The target was 8-oxo-dGTP diphosphatase from Clostridiaceae.

Target sequence: MDRLIETIRRSSIQKVAAICYIVKYGKTLMLDRVKEPFSGYLVAPGGKKENNEDILSCIKREMYEETGIDIKEPELKVVTTEIGPDNYNWILYIFICDKFTGEVKESNEGKLVWVDIDRLDEERLNKIDKDLLPYVFSNKKYLIYLSYDEQKNCTIESIEELNL

Starting nanobody, numbered sequentially along the chain: QVQLVESGGGLVQAGGTLKLSCAASGSISDVVMMAWYRQAPGKQRELVASIVLGRRISYADSVKGRFTISKDNAENTLYLRMNSLKPEDTAVYYCKALVLPSSKFRNYWGQGTQVTVSS

Here is the predicted structure of the unmutated complex.
């Protein structure tokens, strides 16, 4: 832990991203990526935060850009702090949302598919995305610390419940 | 370790109303989704209504405005109130619970209750 904290303090740039699991009819909207590093994997839609916007504006913009959907009242479930080699230093905000308008449109990032929530463990999600599902699909909120090694293996370093 | 028992099915005329119940017991603290499915003879089982995390409700288009899903947390019972029933609603109705205590998914199903809507 002390080396992890020291690495974070020495990083000159910390990046922020957001993703959202849209829920409809027991399904969630996933992006079947065509670009590396996650080509052939399903990921929740989202993207990088810009410096001139807050996190709610970010997730609403990213959802519209990637899916054509206007989300309403997204609910924050998990915040990760993620560190790894080569100054990898991210905060990820993970939302759930069941209120939205608009129709799903094609994305340049890949194909959008509605996936049954009860079968997400059978789908090609990254291991860490699967491991986080119990915290995302929970009545509680969490702060989760993640580290990546040089082989891009992810370790959950700590899980703290947020009392909000 | 979750047991689900449906009740409330039966024979009803078109335009009628039924209320289905699904009593849940066992290790239910980690249930993240409960749902009603139905299966007509010779057809695939289809989702009718769901509740995710106790409050995020969704309905199949074919039942919107006619069916209402709800849950009584004190009694651990899931309900489906079915109004304005049509012959095409005839099916065996199943209760389902999704438990997600870790990255492994556990699905539990009831035995089903028959709903028959006569024209």

All structures and effects described here came from computational prediction, and none was measured.

## Step 1: M33I and L53F

Swapping M33I in CDR1 together with L53F in CDR2 was predicted to destabilize the complex. In the starting design, which served as the template, M33 lay against the target's G26 and L53 against its F137 and S138, all loop residues. The variant could not be placed reliably, so its contacts were unknown. A branched isoleucine or a bulkier phenylalanine may have fitted these loops poorly, but the two effects could not be separated. Neither swap was kept.

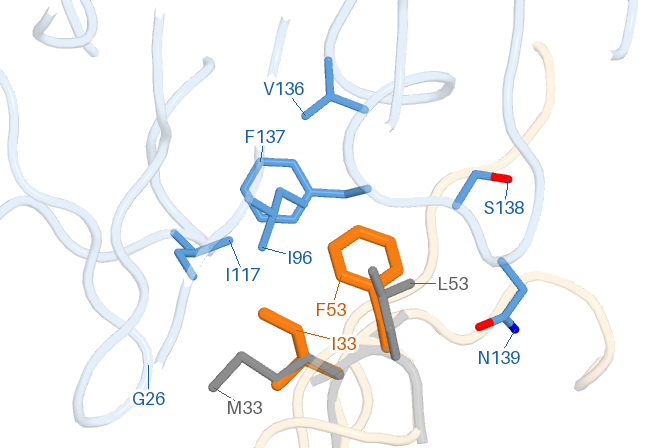
M33I and L53F, with the variant laid onto the earlier design's pose, showing old side chains in gray, new ones in orange and target residues including G26, F137 and S138 in blue. Each close-up shows one of several predicted models, with close polar atoms joined by dashes; the discussion ignores those that don't recur across predictions.

## Step 2: S58P and S102G

The pair S58P and S102G was also predicted to destabilize the complex, leaving the template unchanged. S58 in CDR2 had rested on the target's Y25 and hydrogen-bonded to its backbone, while S102 in CDR3 only grazed the target's P134. No dependable pose emerged. Proline lacks serine's hydroxyl and constrains the backbone, making S58P a plausible cause, although the glycine may have contributed.

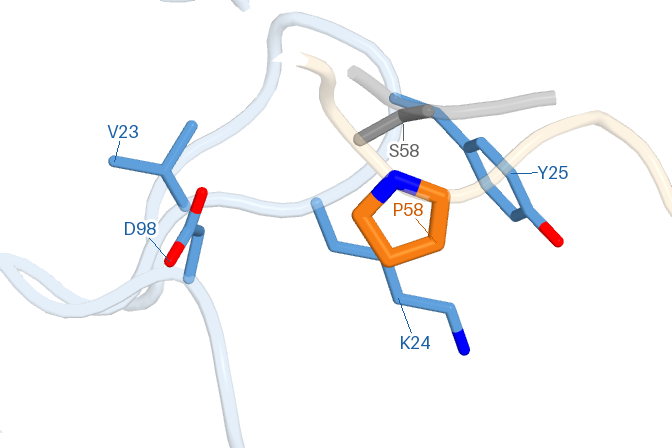
S58P beside the target's V23, K24, Y25 and D98.

## Step 3: S102I

On its own, S102I had a destabilizing effect in the prediction and was dropped. The serine had made only slight contact with the target's P134, and the variant's placement was uncertain. A bulky, branched side chain may have disturbed the shape of CDR3.

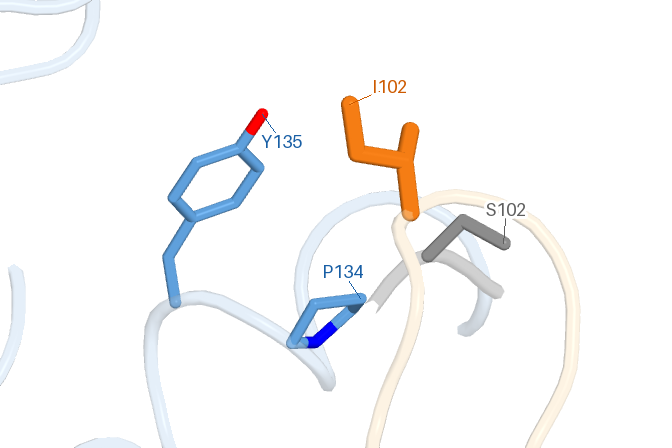
S102I near the target's P134 and Y135.

## Step 4: I57F

I57F in CDR2 was predicted to make the complex less stable, and the template stayed as it was. I57 had no consistent contact with the target and the variant had no trustworthy pose, so the contacts did not explain the result.

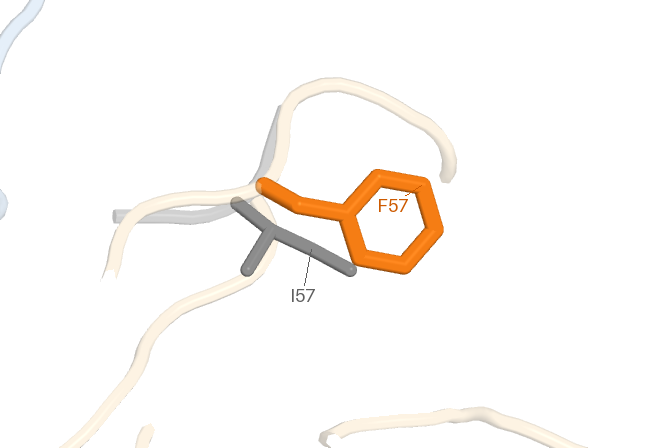
I57F, with no target residue close enough to be drawn.

## Step 5: F105Y

The CDR3 swap F105Y was predicted to destabilize the complex and was discarded. F105 had nestled among the target's I117, D118, L120, D121 and L133, with its backbone hydrogen-bonded to D121. The tyrosine variant could not be positioned with confidence. Its added hydroxyl may have been hard to accommodate among the hydrophobic side chains of this site.

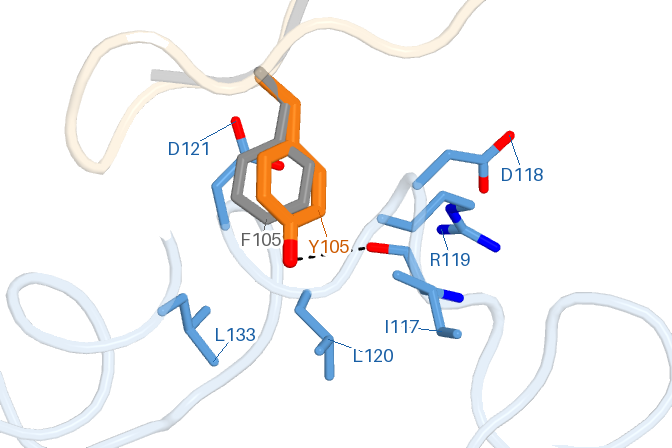
F105Y among the target's I117, D118, L120, D121 and L133.

## Step 6: R55K

R55K in CDR2 was predicted to stabilize the complex, and the variant became the template. Lysine preserved the salt bridge that arginine had made with E75, on a target strand. Elsewhere, the binder's M33 lost contact with the target's G26, and its F105 with the target's L133. These changes did not account for the gain, though both residues tried at position 55 offered a positive charge to the glutamate.

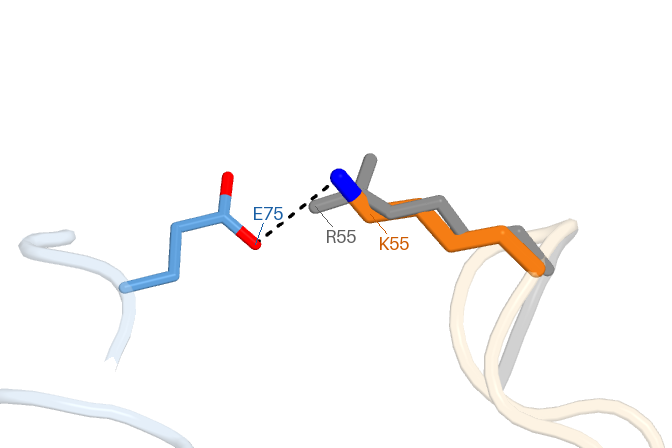
R55K next to the target's E75.

## Step 7: L100V and S103N

Together, the CDR3 swaps L100V and S103N were predicted to destabilize the complex severely, and both were dropped. L100 had leaned on the target's helical residues L133 and P134, while S103 brushed its D121, K130, D131 and P134. The variant's pose was unresolved. Valine may have been too short to reach the hydrophobic patch, or asparagine may have crowded the loop.

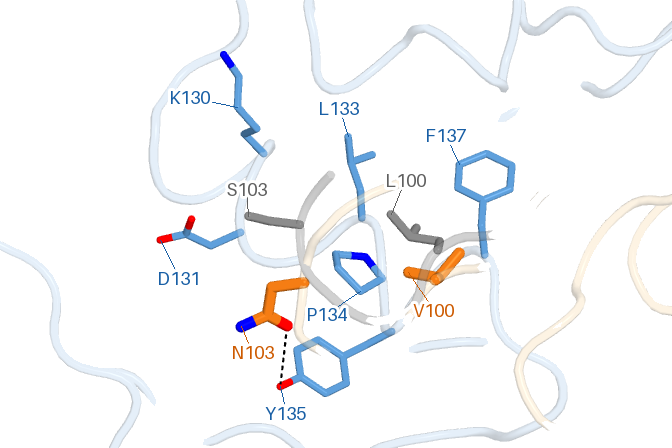
L100V and S103N near the target's K130, D131, L133 and P134.

## Step 8: R56Y

A more stable complex was predicted for R56Y, which entered the template. The CDR2 arginine had formed salt bridges with the target's E75 and D98 and lain against its I96 and D98. Tyrosine gave up both salt bridges, but hydrogen-bonded to E75 and kept the other contacts. The binder's F105 also regained contact with the target's L133. Charge was apparently dispensable here: a ring could cover the hydrophobic isoleucine while its hydroxyl still engaged the glutamate.

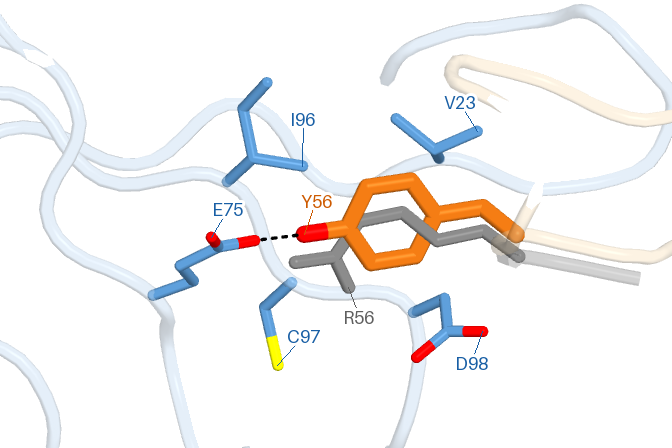
R56Y with the target's V23, E75, I96 and D98.

## Step 9: L100F and F105L

Combining L100F with F105L was predicted to stabilize the complex, and both were carried forward. F100 met the same target residues as the leucine had, L133 and P134, presumably with a broader surface. L105 kept the backbone hydrogen bond to the target's D121 and the contacts with D118, L120 and D121, losing I117 and L133 but adding R119. In CDR2, Y56 took over from V52 in touching the target's V23. The two CDR3 side chains may have shared the space better this way round, though this step could credit neither alone.

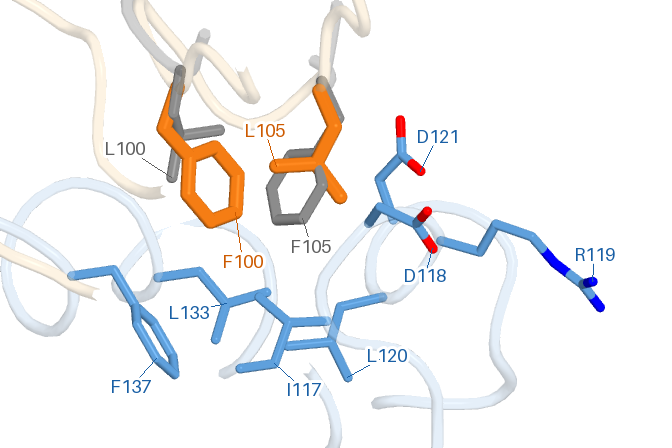
L100F and F105L beside the target's D118, R119, L120, D121 and L133.

## Step 10: Y56N and L98I

Y56N with L98I was predicted to destabilize the complex greatly, so the template was retained. N56 still reached the target's V23 and D98, but lost the contact with I96 and the hydrogen bond to E75. In CDR3, I98 touched only the target's D118, whereas leucine had also reached I117. New contacts from the binder's V52 to the target's V23, and from its S103 to the target's K130, did not compensate. Each swap removed a hydrophobic contact, and either could have driven the loss.

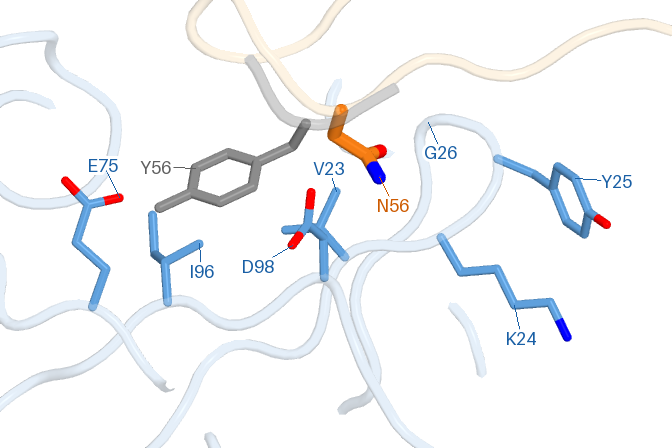
Y56N among the target's V23, E75, I96 and D98.

## Step 11: N107L

N107L in CDR3 left the predicted stability of the complex about the same and was not adopted. Asparagine had hydrogen-bonded to the backbone of the target's D118, and leucine simply rested against that residue. The binder's M33 recovered its contact with the target's G26, while its L105 lost touch with D118. These gains and losses may have roughly cancelled.

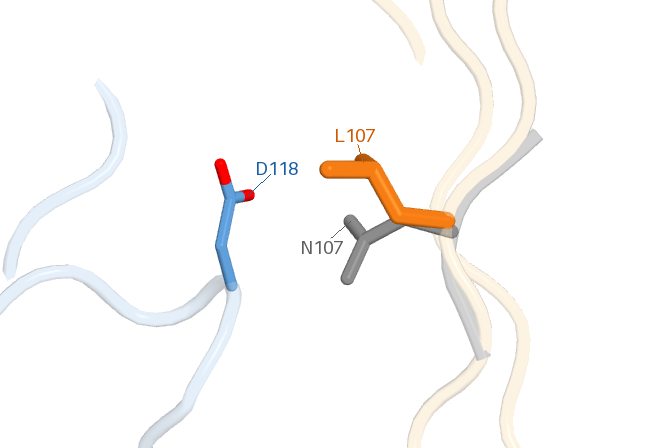
N107L next to the target's D118.

## Step 12: S103G

Predicted to stabilize the complex, S103G joined the template. Serine had skimmed the target's D121, K130, D131 and P134, and glycine skimmed only D121 and P134. With no contact gained, the benefit may have come from relieved crowding or an easier bend in CDR3. That would also be consistent with step 7, where the larger asparagine was part of a destabilizing pair.

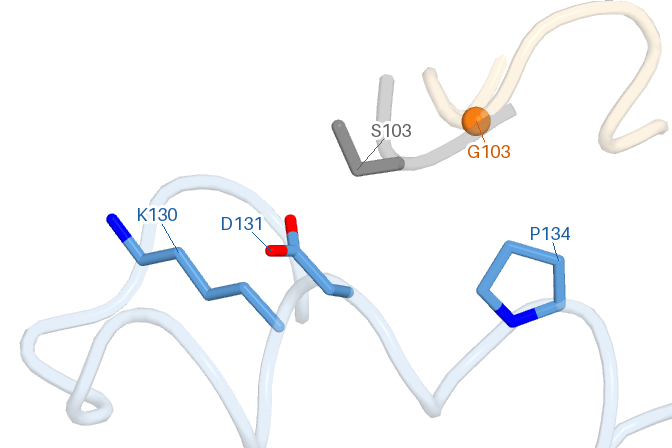
S103G near the target's K130, D131 and P134.

## Step 13: D30G and P101R

D30G in CDR1 and P101R in CDR3 were jointly predicted to stabilize the complex, and both were kept. Neither position touched the target consistently before or after, so the contacts offered no explanation. Loop shape or the binder's more positive charge could have mattered, but neither swap was tested alone.

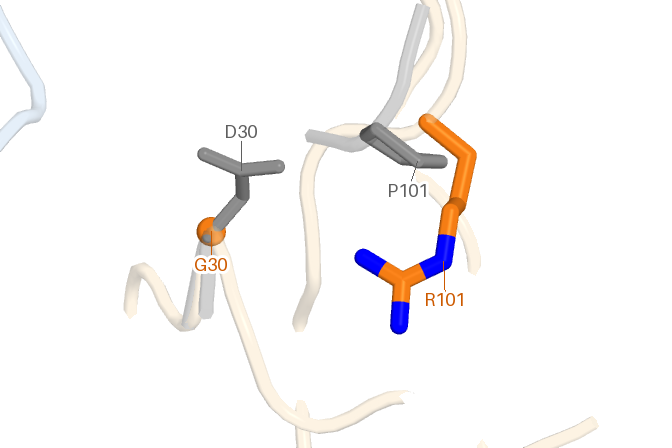
D30G and P101R, with no target residue close enough to be drawn.

## Step 14: L105F

Restoring phenylalanine with L105F was predicted to destabilize the complex, and leucine stayed. F105 kept its contact and backbone hydrogen bond with the target's D121, but exchanged R119 and L120 for L133. Meanwhile the binder's F100 lost that same L133, and its K96 gained close contact with the target's D118. The two rings seemed to compete for one patch. This single swap showed that the predictions preferred leucine at 105 in a template carrying F100.

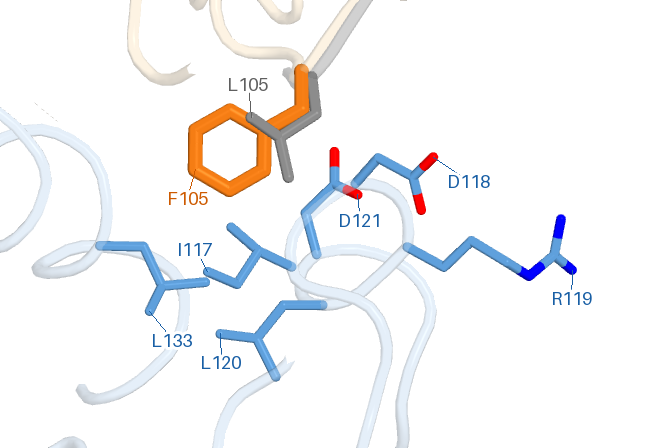
L105F among the target's R119, L120, D121 and L133.

## Step 15: Y56L and L105Q

The prediction for Y56L with L105Q was a strongly destabilized complex, and neither was retained. Y56 had covered the target's V23, I96 and D98 and hydrogen-bonded to E75, while L105 had sat against its R119, L120 and D121. No reliable pose was found for the variant. Leucine at 56 could not offer the side-chain hydrogen bond, and glutamine would bring a polar group toward the target's L120, so either might have been responsible.

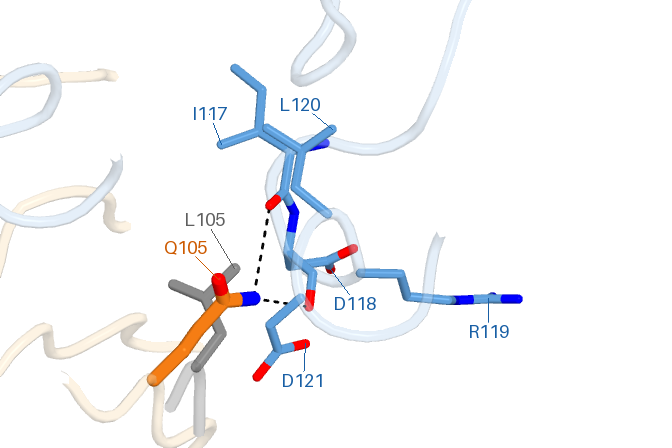
L105Q beside the target's R119, L120 and D121.

## What the predictions favored

The best design overall came from step 13 and carried D30G, R55K, R56Y, L100F, P101R, S103G and F105L. Its complex was confidently modelled and predicted to be far more stable than the starting one.

Final sequence: QVQLVESGGGLVQAGGTLKLSCAASGSISGVVMMAWYRQAPGKQRELVASIVLGKYISYADSVKGRFTISKDNAENTLYLRMNSLKPEDTAVYYCKALVFRSGKLRNYWGQGTQVTVSS

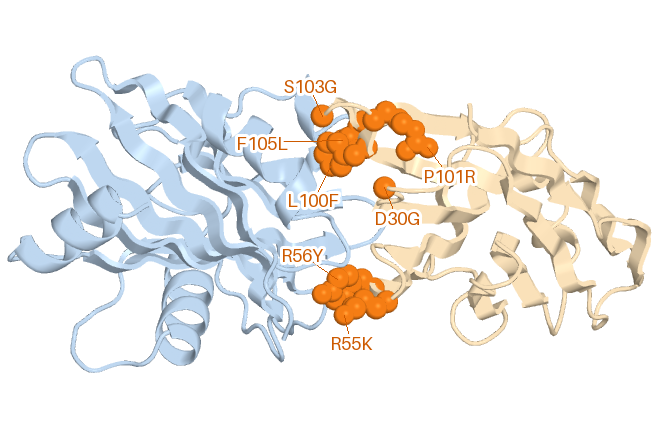
The final complex, with the target in pale blue, the binder in pale orange and the side chains that differ from the start as orange spheres.

In CDR2, the predictions favored lysine at 55 facing the target's E75, and tyrosine at 56, covering the target's V23, I96 and D98 while hydrogen-bonding to E75. The binder's L47, S58, Y59 and D61 held the target's Y25, and its V32 and L53 met the target's F137, though none of these was varied alone.

In CDR3, they favored phenylalanine at 100 against the target's L133 and P134, paired with leucine at 105 against its R119 to D121, and glycine at 103. The binder's K96, L98 and N107 gathered around the target's D118, with leucine also tolerated at 107.

The predictions argued against F57, I102 and aromatic rings at 105 in the templates tested. Shorter side chains at 56 or 100, proline at 58 and glutamine at 105 also looked worth avoiding, although that evidence came only from paired swaps.